Biochemist: The target is an EF hand domain-containing protein from Streptosporangiales.

Target sequence: MAFSAADRLRMRFELLDVNGSGTLTSADFELYAARVCRVLGVPAGAPAAQALSEGCRRFWTGLAAAADLDRDGQVSYAEYRAFSHDDIWFAEYGEAYVAAVSTVCDLDDDGLIERDHFLGLHSAAGFPLSYTVKLFDDLDGGGTGRVSTAGFAAFLREFYTGAGELL

Starting binder sequence: SKEEKWKELYDEFFEVLEKHHETGEIKYLNRLYEITDEMDALDYDDEKMKIYLDMLKNKVEAWAEHQAQ

A model of the two together, with the target as the first chain:
């Protein structure tokens, strides 16, 4: 039996659970943003760092509004699994996050993401190196050593909406 | 089959992970390490499954680091 859609959904939840606590909280998104900026050398006051923090906060706000049914500030896997989001939800709560994540790696603001920055971002998020290298190579279709910011944003959008495959 | 055994270990991993979150008992953390070792030992030659296993290993390390704080 190959992995089901439920198995992939579980893995997405576990990747969002950055500190491994077993539930999603605002702290996971704050930790993610801080780790990314630290790895990439982006100062906390820089516009890119502020955009990432705002995007993470907005994403969490939308997720909590939809899934934190008992309002305890935590989203369990059961609540996350029951949550469904669509293009309307994603436009309101997800797009700023995707834009901020894809842009923070584009340190030269030239629409391209260097390999070492791409790998650093995913390391900060807890992705294994094997996955990150394969993803980079798939997105870098011509072996140029760079991935377009727009292409990465498109991948992120599909990853978080459940439309794409984790691998 | 190797695939069936691998999937059984994958499913057990999340059951044990939930027990560790509920109880905090070290035996469940130890079992998580054992599960990933058993999955590794299957030598299931599938690139996608190797990536999933690496993600599980990263999850165990992230949780262990959280507990140390």
């Amino acid at each position: 039996m190959a992995f089901s859609a439920a198995d992939r959904l579980r893995m997405r939840f576990e990747l969002l659970d950055v500190n491994g606590s077993g539930t999603l909280t605002s702290a996971d998104f704050e930790l993610y943003a801080a780790r990314v900026c630290r790895v990439l050398g982006v100062p906390a006051g820089a516009p890119a760092a502020q955009a990432l923090s705002e995007g993470c906060r907005r994403f969490w706000t939308g997720l909590a509004a939809a899934a934190d049914l008992d309002r305890d500030g935590q989203v369990s896997y059961a609540e996350y699994r029951a949550f469904s989001h669509d293009d309307i939800w994603f436009a309101e709560y997800g797009e700023a996050y995707v834009a901020a994540v894809s842009t923070v790696c584009d340190l030269d603001d030239d629409g391209l993401i260097e390999r070492d920055h791409f790998l650093g971002l995913h390391s900060a998020a807890g992705f294994p190196l094997s996955y990150t290298v394969k993803l980079f190579d798939d997105l870098d279709g011509g072996g140029t050593g760079r991935v377009s910011t727009a292409g990465f944003a498109a991948f992120l959008r599909e990853f978080y909406t459940g439309a794409g495959e984790l691998l | 089959s190797k695939e069936e055994k691998w999937k059984e270990l994958y499913d057990e991993f999340f059951e044990v992970l939930e027990k560790h979150h509920e109880t905090g008992e070290i035996k469940y953390l130890n079992r998580l390490y054992e599960i990933t070792d058993e999955m590794d030992a299957l030598d299931y030659d599938d690139e996608k499954m190797k990536i999933y296993l690496d993600m599980l290993k990263n999850k165990v390390e992230a949780w262990a680091e959280h507990q140390a704080q």

All structures and binding outcomes here are computed predictions, not laboratory measurements. What does K59Y do in the first trial?

Structural biologist: It is expected to hurt. Binder Lys59, in helix 3, forms salt bridges with target Glu14 and Asp17 and hydrogen bonds to their backbones. With tyrosine there is no reliable pose, plausibly because a neutral ring cannot replace that charged anchor. The starting design remains the template, the best design so far, on which each mutation is made and judged.

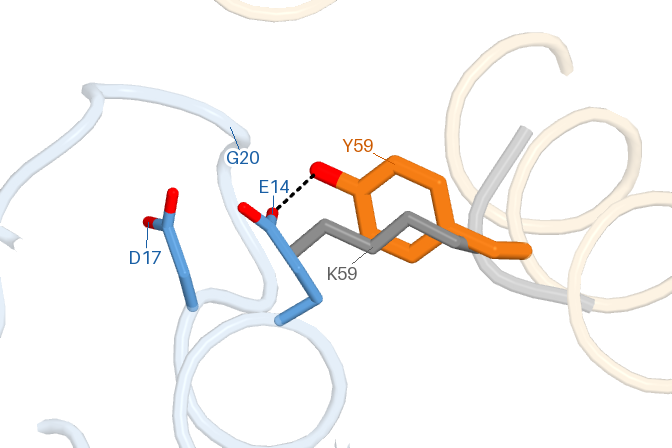
K59Y is shown with the old side chain in gray, the new one in orange, and target Glu14, Asp17 and Gly20 in blue. In every panel, a dashed line is a polar contact in that particular model; the description keeps to bonds found in a majority of the models.

Biochemist: What about W63V, a turn further along helix 3?

Structural biologist: That is expected to help greatly, and it becomes the template. Binder Trp63 lies against target Gly20, whereas valine only grazes it. Binder Phe14 also loses contact with target Glu14, and binder Tyr52 with target Met11 and Leu167. These losses don't explain the gain, though the bulky indole may fit poorly beside the target's loop.

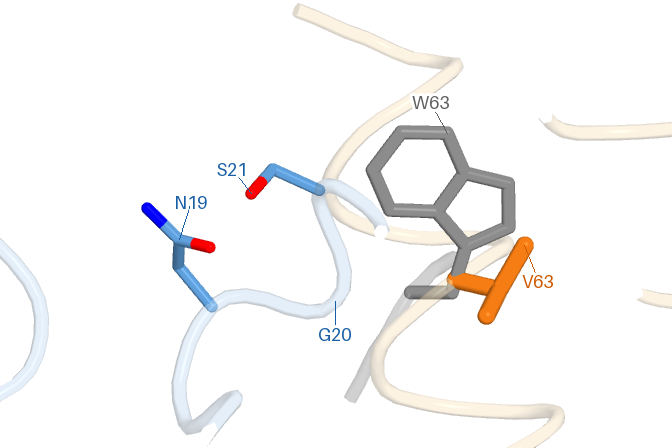
W63V is shown beside target Asn19, Gly20 and Ser21.

Biochemist: And M49A, early in the same helix?

Structural biologist: It is expected to help, so the template now carries W63V/M49A. Binder Met49 rests on target Met1 and Phe3, which alanine hardly reaches. Binder Tyr44 now meets target Met1, binder Asp46 hydrogen bonds to that residue's backbone, and binder Phe14 regains target Glu14. The smaller side chain may let the target's N-terminus settle against the binder's loop.

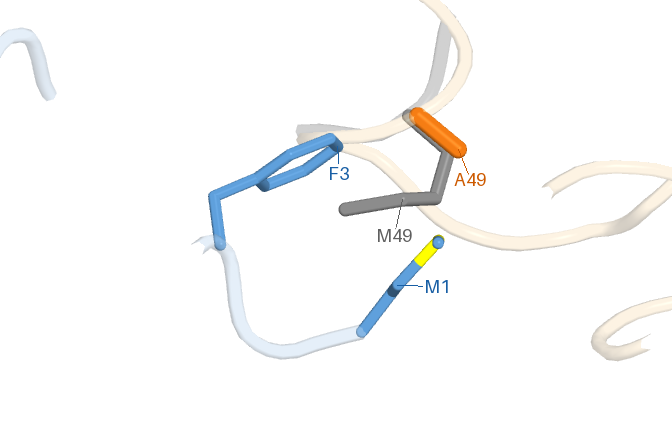
M49A is shown with target Met1 and Phe3.

Biochemist: How does K59E fare?

Structural biologist: This mutation is expected to hurt badly, and lysine stays. The model can no longer place the binder with confidence. Where lysine pairs with target Glu14 and Asp17, glutamate would probably repel them, and it cannot donate hydrogen bonds to their backbones. That fits a heavier penalty than for neutral tyrosine.

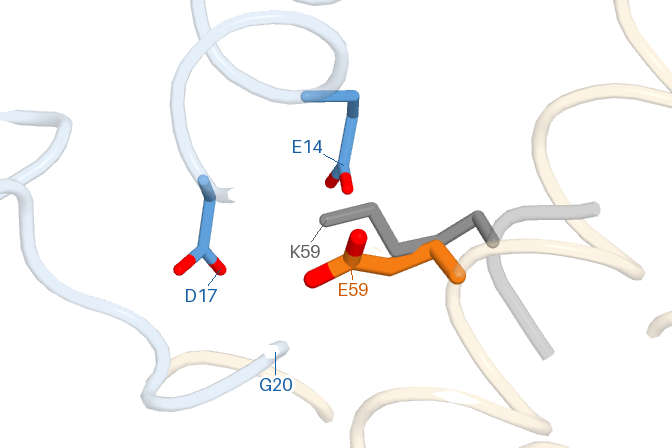
K59E is shown near target Glu14, Asp17 and Gly20.

Biochemist: What happens with E25K?

Structural biologist: No real change is expected, and the template stands. Binder position 25 lies in the loop after helix 1, where neither glutamate nor lysine keeps a lasting contact with the target.

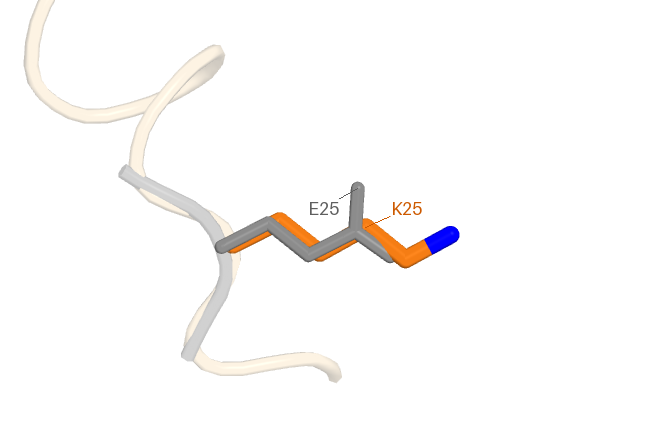
E25K is shown with no target residue close enough to draw.

Biochemist: What does F14S do in helix 1?

Structural biologist: Serine is expected to hurt and is not kept. Binder Phe14 leans on target Arg10 and Glu14, while serine makes no consistent contact. Binder Leu17 picks up contact with target Glu14 and binder His21 hydrogen bonds to it, but these apparently cannot replace a ring covering the nonpolar stems of charged side chains.

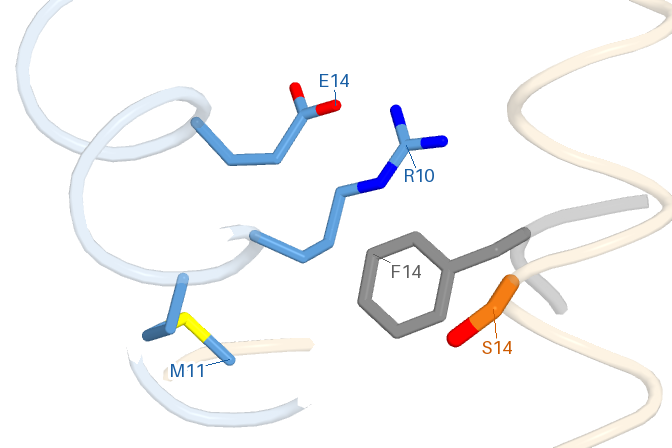
F14S is shown with target Arg10, Met11 and Glu14.

Biochemist: And L17F, one turn along?

Structural biologist: It is expected to hurt a great deal, so leucine remains. Binder Leu17 only brushes target Arg10 and Glu14. Phenylalanine presses against that glutamate, binder Val63 gains contact with target Gly20, and binder Asp11 no longer sits near the like charge of target Asp7. These changes look harmless and leave the penalty unexplained.

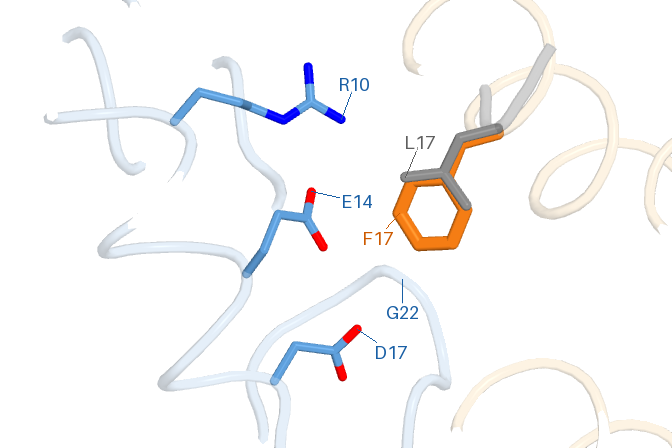
L17F is shown among target Arg10, Glu14, Asp17 and Gly22.

Biochemist: What about E3R, at the start of helix 1?

Structural biologist: It is expected neither to help nor to hurt, and is left out. Both side chains merely skim target Met1, so the charge at binder position 3 seems to matter little.

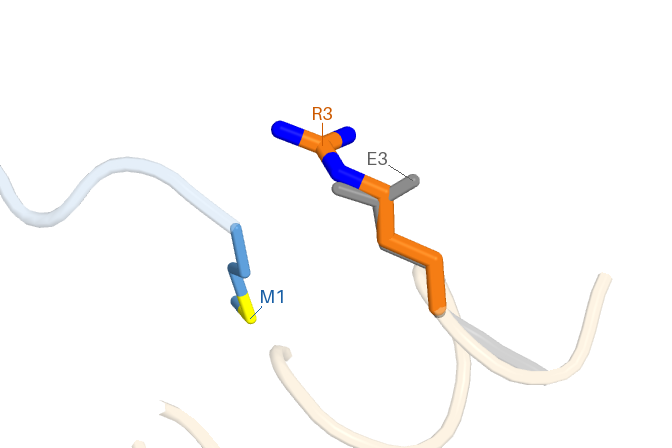
E3R is shown next to target Met1.

Biochemist: How does L17Y compare with the template?

Structural biologist: Tyrosine is expected to hurt, and the template keeps leucine. The ring sits more fully against target Arg10 and Glu14 and hydrogen bonds to the latter. Nearby contacts shift: binder Tyr10 trades target Phe3 for Met11 and a hydrogen bond to Asp7, while binder Phe14 trades target Glu14 for Met11. Both aromatics at position 17 may be too bulky, with tyrosine's hydrogen bond perhaps softening the cost.

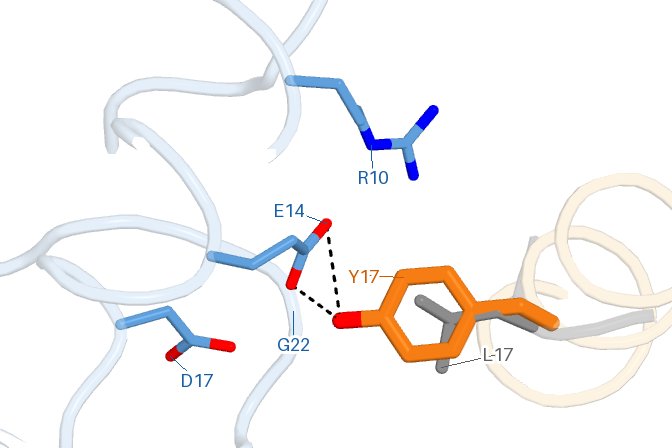
L17Y is shown with target Arg10, Glu14, Asp17 and Gly22.

Biochemist: And the neighboring mutation, E18D?

Structural biologist: That one is expected to help, and it joins W63V/M49A in the template. Either acid at binder position 18 forms a salt bridge with target Arg10, and binder Phe14 loses its contact with target Glu14. The contacts give no clear reason for the gain, although the shorter aspartate may sacrifice less freedom in making the bridge.

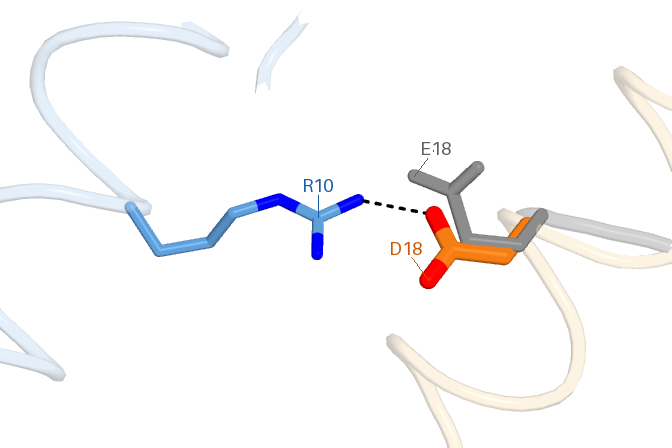
E18D is shown beside target Arg10.

Biochemist: What does D46L do in the loop before helix 3?

Structural biologist: It is expected to hurt severely, so aspartate stays. Binder Asp46 nestles against target Met1 and hydrogen bonds to its backbone, while the leucine variant has no dependable pose. Leucine's side chain cannot make that bond, which suggests this polar contact helps secure the target's N-terminus.

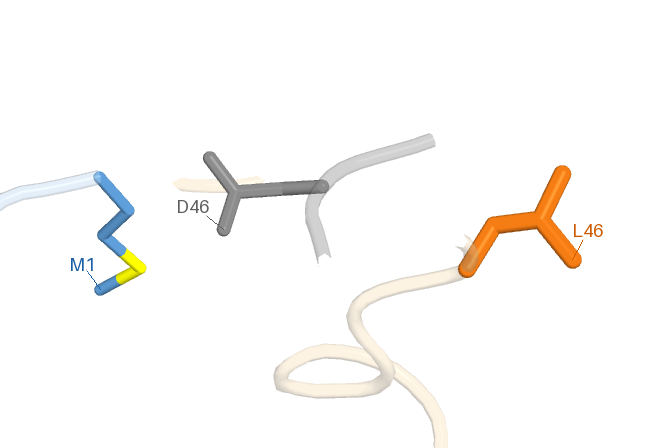
The D46L variant is laid onto the earlier design's pose, beside target Met1.

Biochemist: What about F14W?

Structural biologist: Tryptophan is expected to hurt and is dropped. In this template binder Phe14 contacts target Arg10, and the larger ring also reaches target Met11 and Glu14. Hydrogen bonds appear from binder Tyr10 to target Asp7 and from binder Lys48 to the backbone of target Leu167, but binder Lys7 loses its salt bridge with target Asp7. With serine also unfavorable, phenylalanine seems the best-sized of those tried.

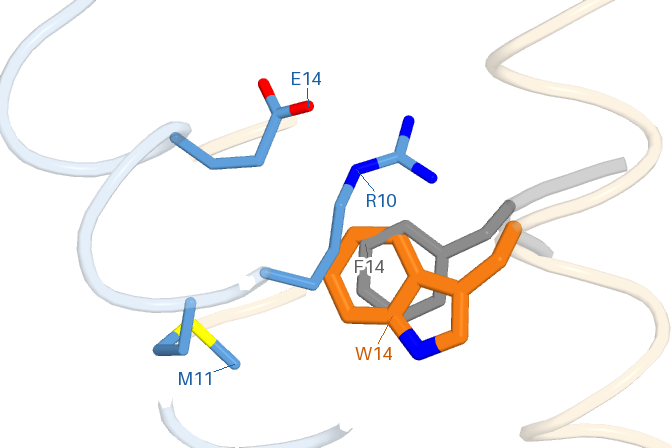
F14W is shown against target Arg10, Met11 and Glu14.

Biochemist: How does H66Y do, near the end of helix 3?

Structural biologist: Predicted binding is about the same, so the template holds. Binder His66 lies along target Gly20 and Ser21, and tyrosine extends to target Asn19 too. Meanwhile binder Glu47 loses its salt bridge with target Lys134, which may offset any benefit.

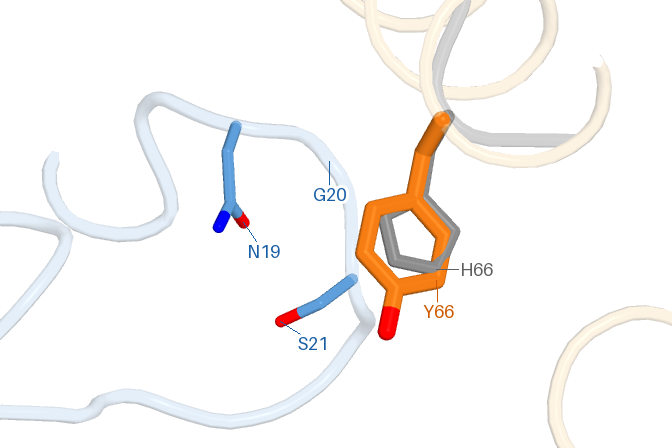
H66Y is shown with target Asn19, Gly20 and Ser21.

Biochemist: And A62F, in the same helix?

Structural biologist: The mutation is expected to hurt, and alanine is retained. Binder Ala62 sits at the edge of contact with target Val18, Asn19 and Gly20, whereas phenylalanine meets target Gly126 instead. There may be too little room for a ring beside the loop that alanine faces.

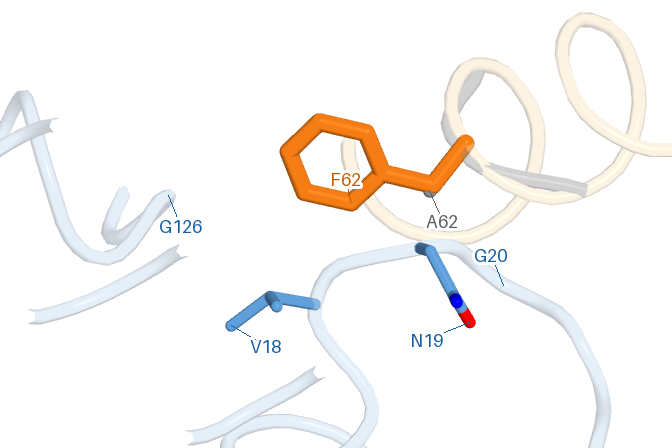
A62F is shown near target Val18, Asn19, Gly20 and Gly126.

Biochemist: What comes of H21R, late in helix 1?

Structural biologist: Little difference is expected, and histidine stays. Both side chains contact target Gly22. Arginine adds salt bridges with target Glu14 and Asp17 but also approaches the positive target Arg10, so attraction and repulsion may cancel.

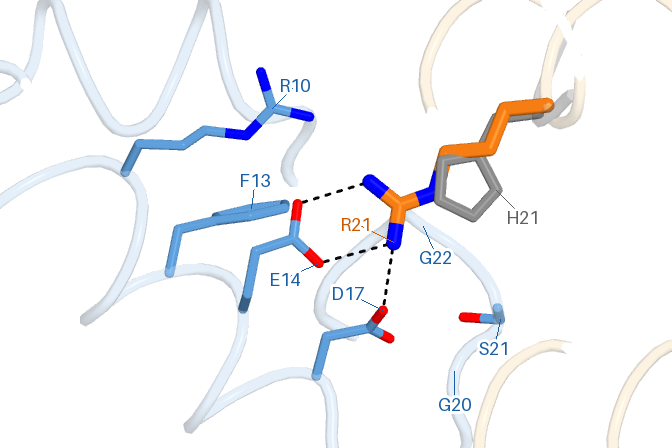
H21R is shown among target residues including Arg10, Glu14, Asp17 and Gly22.

Biochemist: What about E3W?

Structural biologist: It is expected to be neutral, leaving the template unchanged. Binder Glu3 scarcely reaches target Met1, while tryptophan covers target Met1, Ala2 and Phe3. However, binder Trp6 and Lys7 lose contact with target Met1, and binder Asp46 loses its hydrogen bond there. One grip seems to replace another.

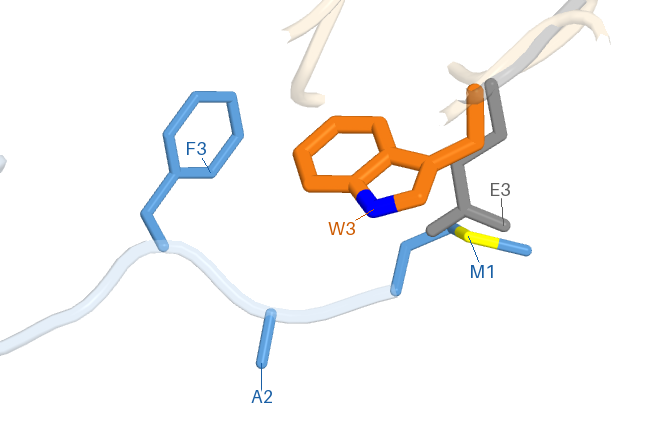
E3W is shown with target Met1, Ala2 and Phe3.

Biochemist: And Y52W, in helix 3?

Structural biologist: No appreciable effect is expected, so tyrosine remains. Binder Tyr52 fits against target Phe3, Met11 and Leu166, and tryptophan adds target Asp7 and Arg8. Binder Ala49 gains target Met1 and binder Met55 gains target Leu166, but the salt bridge from binder Glu47 to target Lys134 disappears. Either aromatic appears to suit this hydrophobic patch.

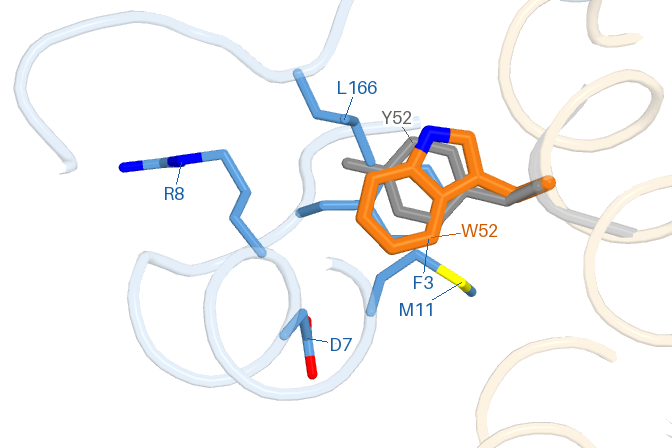
Y52W is shown with target Phe3, Asp7, Arg8, Met11 and Leu166.

Biochemist: Which design comes out best overall?

Structural biologist: The one carrying E18D/M49A/W63V. Together these mutations are expected to help greatly relative to the start, and the interface is predicted with confidence.

Final binder sequence: SKEEKWKELYDEFFEVLDKHHETGEIKYLNRLYEITDEMDALDYDDEKAKIYLDMLKNKVEAVAEHQAQ

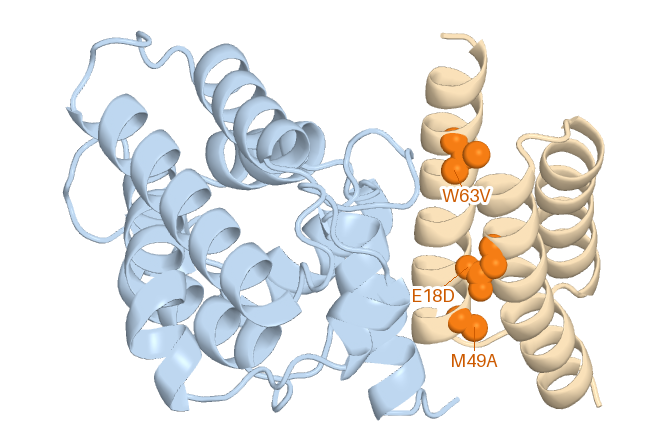
The whole final complex is shown with the target in pale blue, the binder in pale orange, and the side chains that differ from the start as orange spheres.

Biochemist: So what does this target want from a binder?

Structural biologist: The predictions favor well-placed polar anchors: binder Lys59 against target Glu14 and Asp17, binder Asp46 at the backbone of target Met1, and aspartate over glutamate at binder position 18, facing target Arg10. They also favor phenylalanine at binder position 14 against that arginine, and accept tyrosine or tryptophan at 52 against target Phe3, Met11 and Leu166. Binder Trp6 and Tyr10 cover target Phe3, and binder Ile51, Asp54, Met55 and Asn58 line the target's stretch from Gly126 to Lys134, though no trial tests them.

Small side chains are favored at binder positions 49, 62 and 63, next to the target's N-terminus and its Gly20 loop. The predictions argue against losing the binder's positive charge at 59, putting leucine at 46, moving to serine or tryptophan at 14, or placing aromatic rings at 17 or 62. Extra contact alone does not reliably improve predicted binding here, and every mutation that is kept makes a side chain smaller.